Student: The target is a DUF3859 domain-containing protein from Cypionkella sp.

Target sequence: MRKILIIALTVCSSLAAAGTTPAPQHSAQIAQLAAQVMCSPRITDRTTAAQISDGFINQAKALPKLRFDQQAVPAAIGVSFGVVFQPEHALAGVRNLTYRPNQAKPDVYYADIPAKPDRFNGFSFELPEELQIGLWRFESWQGDSLLYRAEFQVVPADSLPQLVAQCQGMS

Starting binder: MTIEELKKYKGYAFRIPPSDKIIEIDGRYYLEVEGKLFRLKFKSFDIDDDDNYIPYYYVEEVI

Predicted starting complex, target first:
């Protein structure tokens, strides 16, 4: 009885890993989700008003609506990145993780997420030590259930100079 | 707010009450509570129907 061993095929290529960041994943508990890069909101436009007790709230006015549907992020102060999403219903006690390059443990925080307004969850570059080049990953969990996972490539600021100029001219 | 009230937000992102004092030093934001400074780290915002951003902060412990 003769056995034919077919040693086929070298590894097909890893096209999914070559030069593109995978699209974000989300569970059915998230209706819509987009990965975005944007100019950071400035708290200083509201600091004096927020310190006044006559009814102004601690709100940042949006800079001109400079949001970019992309997962490449320039490592520059005044840039923010993360996900804008709508939950299907209100979510309580959501655990949010940020995996930074060169950091063994993720940042962790909890939040309650209302059902109605769109929400941004992400990271704002505020300090020079935060400008870490490499893969950043955001995950959000309710108990043991993943709500979403989104990856971003933080690149040198001079790779995206027009985005940086727009966000830093507004700070 | 009091330090005891602030401790109830430990580990949570929350909205700073409008009456509270926020201080900026060298690009870092702090909440002053009972004469102590607590570093604020921006985490998220809601986007209302008028495109206003309603920010939420995580409070790091005083260094």

Tutor: Every structure and outcome here is a model's prediction, plausible but unverified by measurement.

Student: The first candidate mutates the binder: K to Q at position 21 and D to V at position 46. K21 has no steady contact; D46 touches target P117 and forms a salt bridge with R119. Would you predict a stronger or weaker binder?

Tutor: Weaker. V46 rests against target K116 and R119 but cannot pair with their charges, which likely explains the loss. The start remains our baseline.

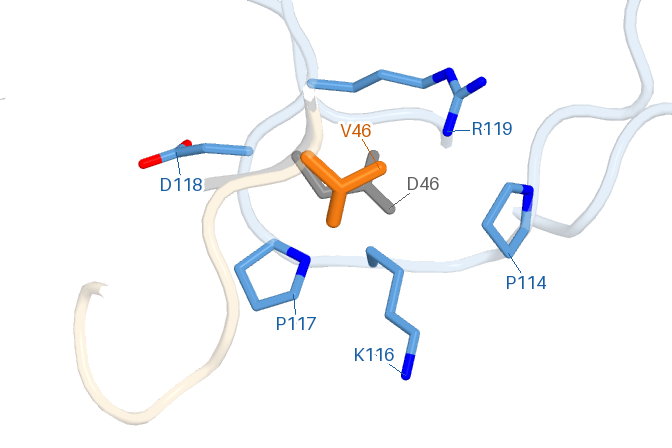
D to V at position 46 near target K116, P117 and R119, with the old side chain gray, the new orange and the target blue. The close-ups each come from a single predicted structure, whose polar contacts are dashed; the text goes by what most predictions agree on, which may be fewer bonds.

Student: Next come S to N at position 44 and P to D at position 55, where the old residues touch target N121 and Q59, respectively. Which way does predicted affinity move?

Tutor: Sharply downward, with no reliable binding arrangement. Either mutation might disturb a contacting strand.

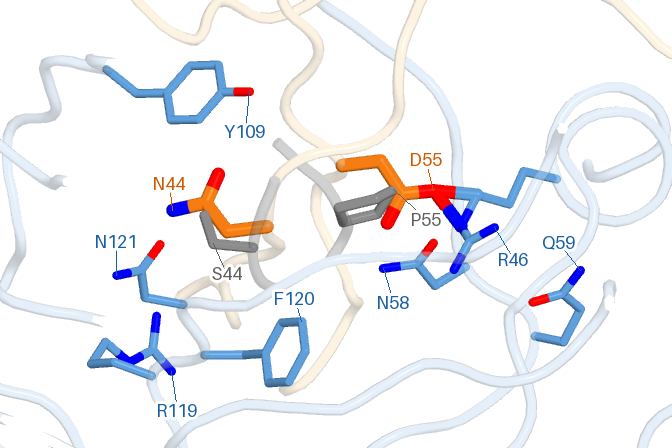
S to N at position 44 and P to D at position 55, near target N121 and Q59.

Student: Take Y to R at position 12, E to K at position 24 and K to V at position 43. Y12 contacts target Y110 and A111, E24 grazes target T44, and K43 meets target Y109 and G122. Keep or toss?

Tutor: Keep; predicted binding improves, making this the baseline. R12 and K24 only graze the target. V43 retains both contacts, and valine may suit this strand better, though its contribution isn't isolated.

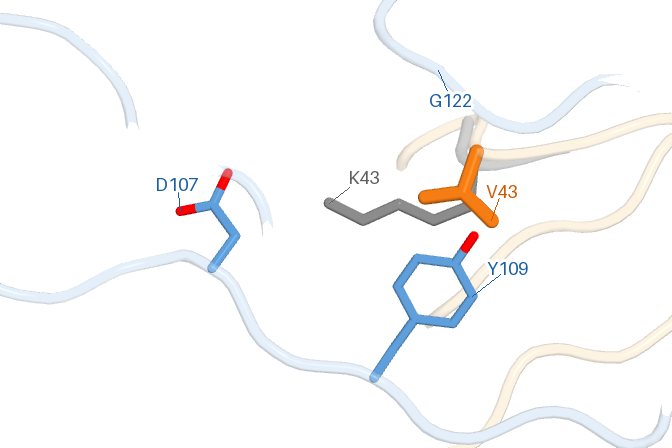
K to V at position 43, near target Y109 and G122.

Student: Consider F to A at position 42 and Y to F at position 53. F42 lies against target F120 and S124, Y53 against target P41 and A62. Does that help or hurt?

Tutor: It helps in the model, and both carry forward. A42 makes little contact, while F53 adds target M38, R67 and F120. Losing the hydroxyl may suit this largely nonpolar patch.

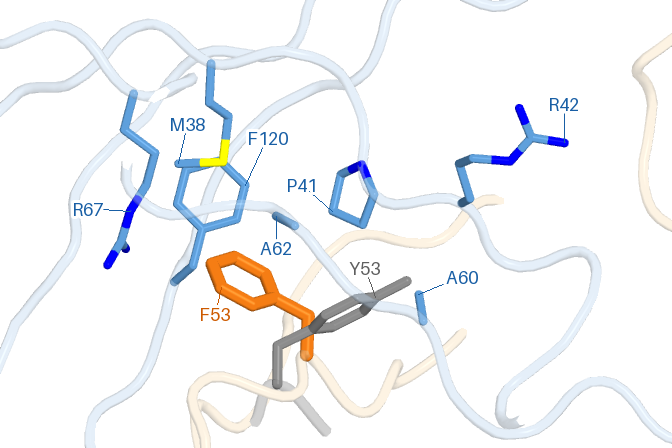
Y to F at position 53, near target M38, P41 and F120.

Student: Suppose I to L at position 54, which grazes target Q59, and E to H at position 60, which lacks steady contacts. Stronger or weaker?

Tutor: Neither; predicted binding is comparable, so the baseline stays. L54 settles against target Q59 without evident benefit.

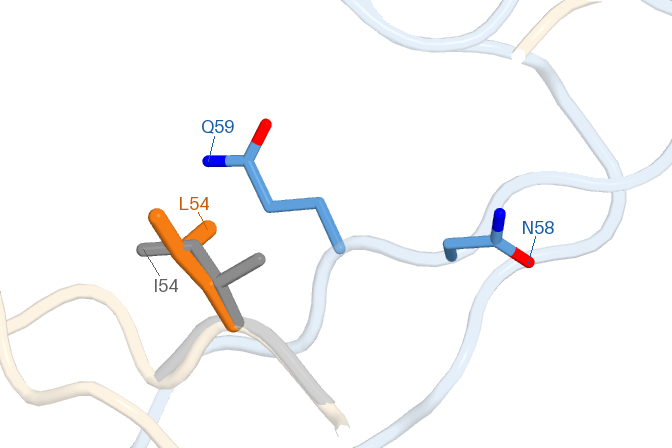
I to L at position 54, near target N58 and Q59.

Student: Now R to P at position 12, P to H at position 17 and Y to M at position 57. R12 brushes target Y110, Y57 brushes target I43, and P17 has no regular partner. Where does affinity go?

Tutor: Far downward in the prediction, with no dependable placement. Proline might distort the loop whose backbone bonds to target Y110, but the others could contribute.

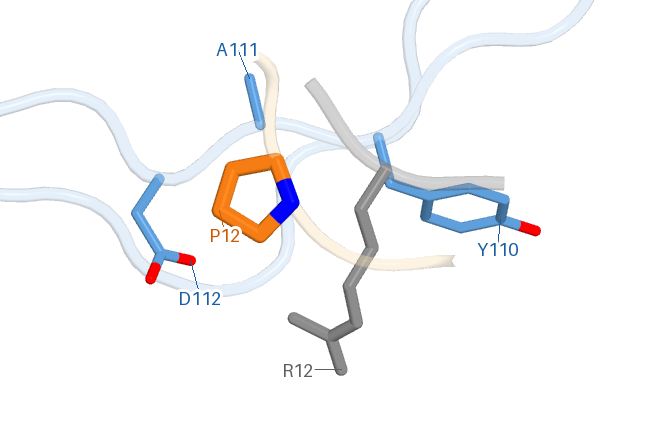
R to P at position 12, near target Y110, A111 and D112.

Student: D to N at position 48, lightly touching target P117, and E to D at position 60, without steady contacts: keep or toss?

Tutor: Toss; modelled binding worsens. The contacts are essentially unchanged and don't explain it.

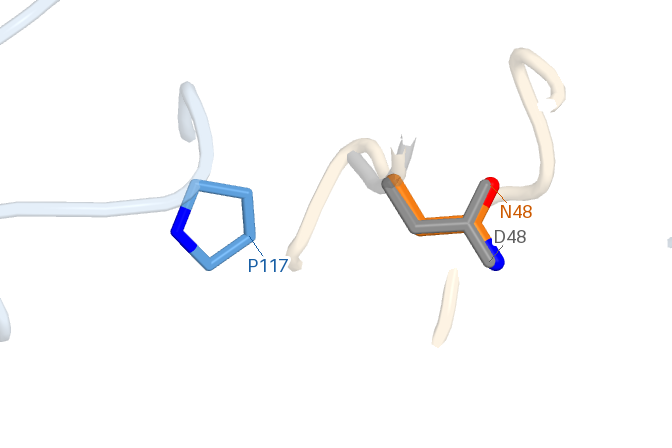
D to N at position 48, near target P117.

Student: Try P to V at position 18, K to N at position 21 and D to G at position 46. P18 skims target F56, K21 has no steady partner, and D46 pairs with target R119. Help or hurt?

Tutor: It hurts predicted binding. V18 gains contacts with target G55, F56 and I57, but the salt bridges to target R119 and R67 disappear. Those losses, and glycine's flexibility within a strand, probably outweigh the gains.

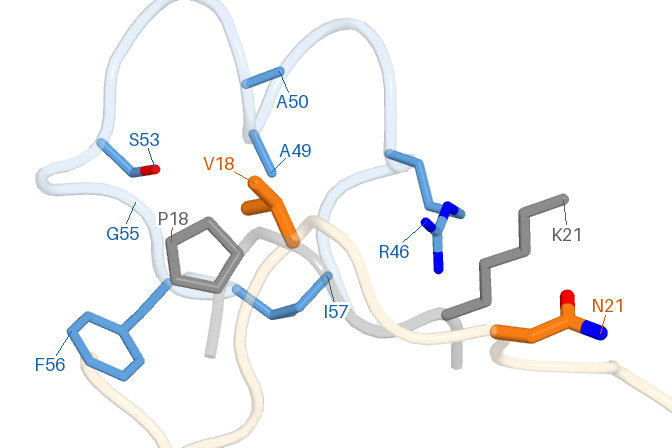
P to V at position 18 and K to N at position 21, near target R46, G55 and F56.

Student: What about K to E at position 24, F to K at position 45 and N to K at position 52? K24 lacks steady contacts, F45 sits against target P41 and F120, and N52 touches target K61. Stronger or weaker?

Tutor: Much weaker, the model predicts, with no trustworthy complex. A likely cause is putting charge where F45 covers nonpolar surface.

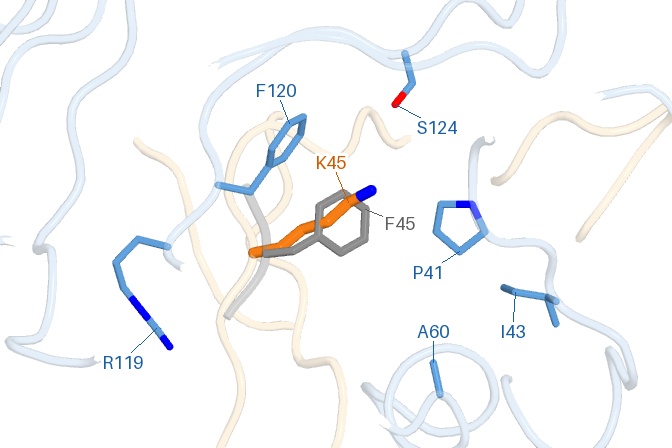
F to K at position 45, near target P41 and F120.

Student: Next are R to Y at position 12, S to G at position 19 and K to E at position 24. Only R12 makes even slight contact, with target Y110. Which way does predicted affinity move?

Tutor: Nowhere much, and the baseline holds. The binder shifts, and Y12 regains target Y110 and A111. Reverting positions 12 and 24 costs little, suggesting V43 drove their shared improvement.

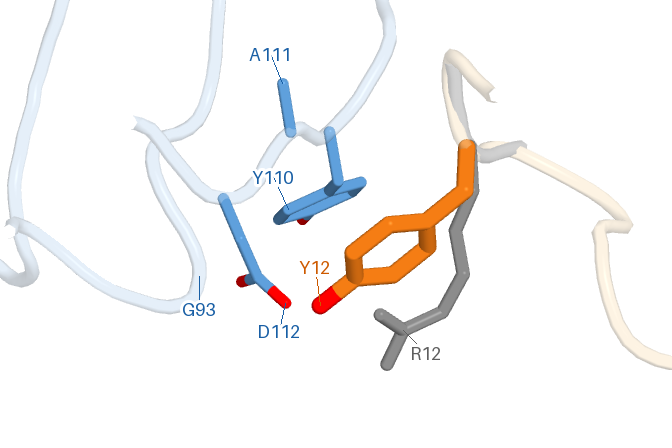
R to Y at position 12, near target Y110 and A111.

Student: S to G at position 19 and E to Q at position 60, neither in steady contact: keep or toss?

Tutor: Either. Computed binding is about the same, and neither newcomer engages the target. We retain the baseline.

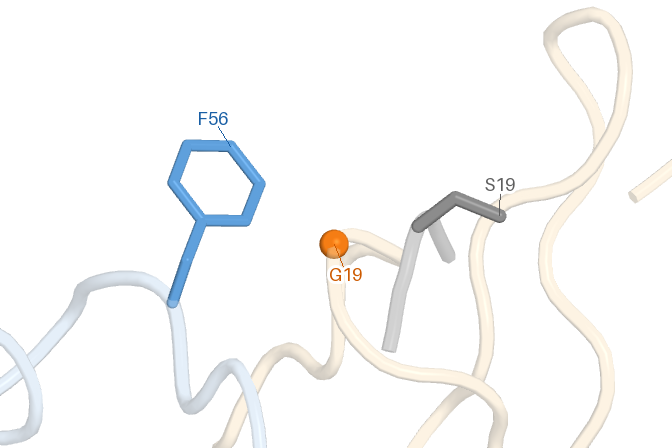
S to G at position 19, near target F56.

Student: Take I to N at position 47 and D to M at position 48. I47 nestles against target V84, R119 and F120 and bonds to D118's backbone; D48 grazes target P117. Help or hurt?

Tutor: It hurts greatly in the model. The binder shifts, M48 takes over I47's patch, and that backbone bond is lost. The patch seems to demand a hydrophobic occupant.

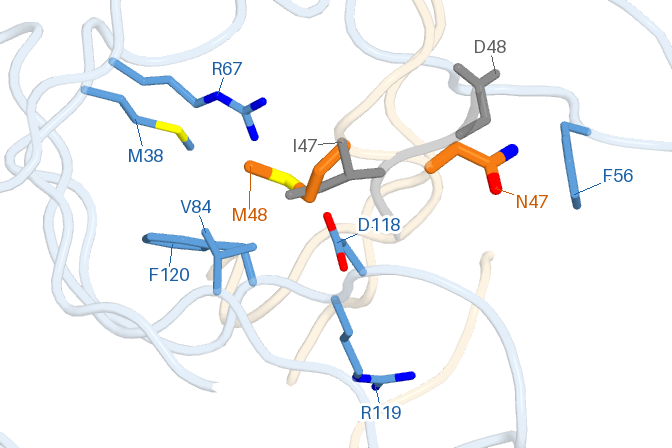
I to N at position 47 and D to M at position 48, near target V84 and F120, with the old binder overlaid on the new pose.

Student: Suppose K to R at position 24, F to I at position 45 and F to L at position 53. K24 has no steady partner; both rings contact target P41 and F120. Stronger or weaker?

Tutor: Far weaker, by prediction. I45 keeps target F120 but loses P41, while L53 loses both, along with target M38. These smaller, branched side chains probably fill the space poorly.

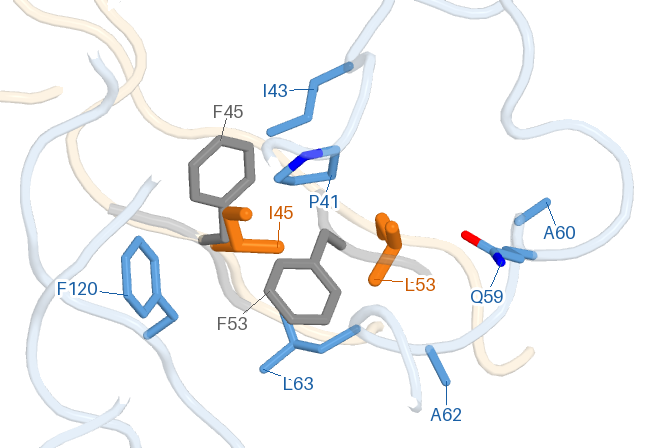
F to I at position 45 and F to L at position 53, near target P41, A62 and F120.

Student: Now G to P at position 11, D to G at position 46 and E to I at position 60. G11 bonds to target Y110's backbone, D46 pairs with target R119, and E60 lacks steady contacts. Where does predicted affinity go?

Tutor: Steeply downward. P11 keeps the backbone bond, but the binder shifts and the salt bridge vanishes. Each candidate replacing D46 has suffered, implicating it without isolating it.

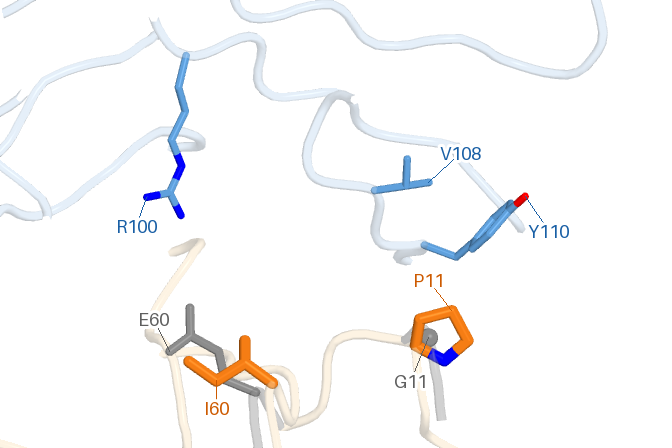
G to P at position 11 and E to I at position 60, with target R100, V108 and Y110.

Student: Consider A to V at position 13 and F to I at position 45. A13 touches target Y109 and bonds to Y110's backbone; F45 covers target P41 and F120. Keep or toss?

Tutor: Toss; expected binding worsens greatly, and no convincing arrangement emerges. Losing F45's ring is again suspect, though valine might also crowd target Y109.

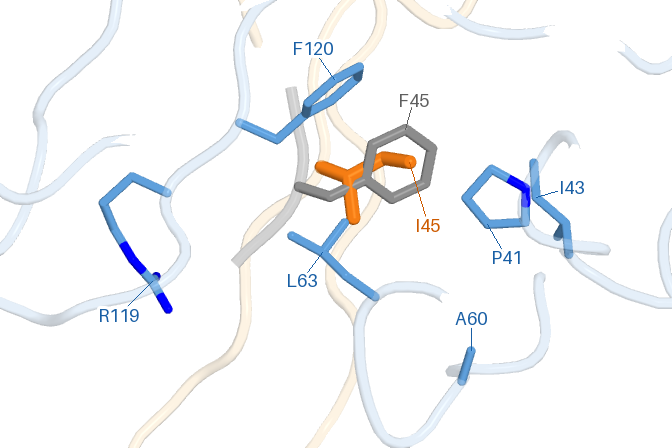
F to I at position 45, near target P41 and F120.

Student: Try F to M at position 53 and Y to W at position 57. F53 contacts target M38, P41, A62, R67 and F120; Y57 just reaches target I43. Help or hurt?

Tutor: It helps predicted binding, giving a new baseline. Flexible M53 keeps the nonpolar contacts and adds a backbone hydrogen bond to target A60, while the larger W57 rests on target I43. Either could account for the gain.

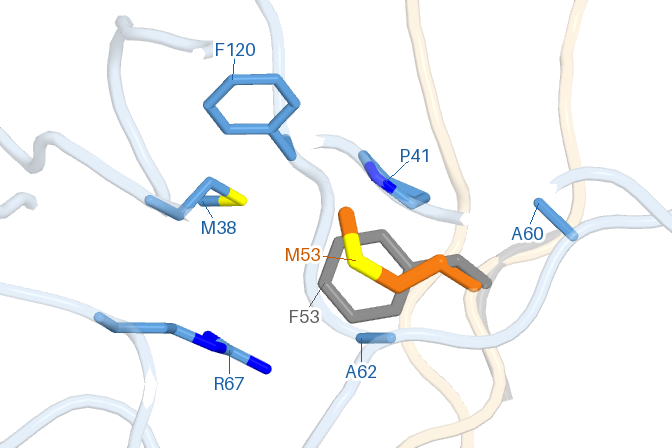
F to M at position 53, near target M38, P41, A60 and F120.

Student: Suppose R to Y at position 12, D to G at position 51 and M to F at position 53. R12 now pairs with target D112, D51 with target R67, and M53 fills that nonpolar patch. Stronger or weaker?

Tutor: Neither; the prediction is comparable, so the baseline stands. Both salt bridges go, perhaps offset by Y12 covering target Y110 and A111, and F53 reaching target P64 and R67.

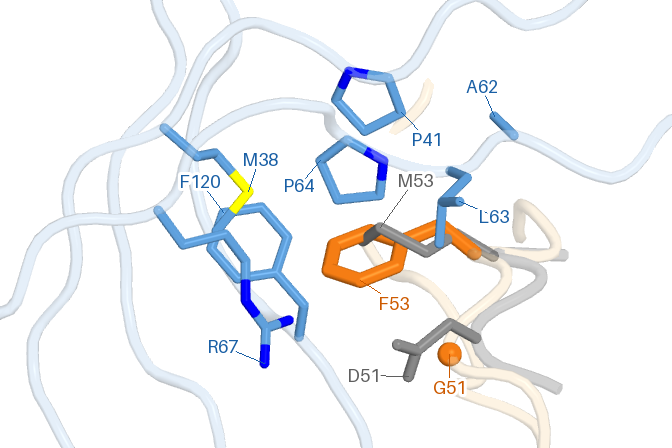
M to F at position 53 and D to G at position 51, near target A62, P64 and R67.

Student: Which design is best overall?

Tutor: The baseline carrying R12, K24, A42, V43, M53 and W57, predicted to bind far better than the start, with a confidently modelled interface: MTIEELKKYKGRAFRIPPSDKIIKIDGRYYLEVEGKLFRLKAVSFDIDDDDNMIPYWYVEEVI

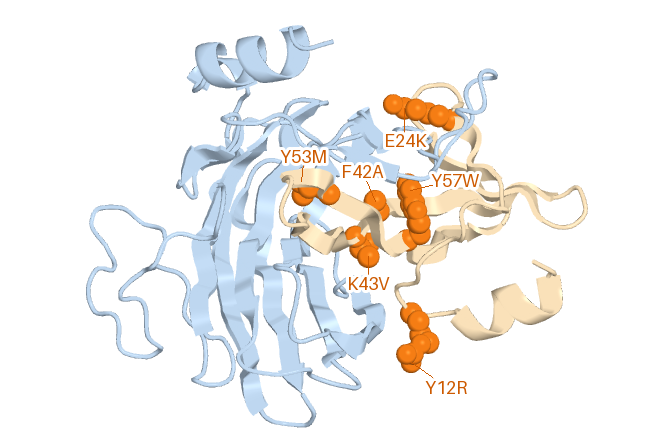
The final complex, with the target pale blue, the binder pale orange and side chains differing from the start as orange spheres.

Student: What does this target want from a binder?

Tutor: The predictions favor a strand whose positions 43, 45 and 47 form backbone hydrogen bonds with target G122, F120 and D118. Along it, they favor valine at 43, an aromatic ring at 45, an acid at 46 facing target R119, and a hydrophobic residue at 47. Methionine or phenylalanine suits 53, and tryptophan at 57 appears to suit target I43. Binder G11 and A13 hold target Y110's backbone, while binder R28 and K41 supply positive charge to target glutamates.

Because the mutations come in groups, these preferences are inferences. They argue against charge or a smaller branched residue at 45, polarity at 47, and trading the salt bridge at 46 for extra loop contacts.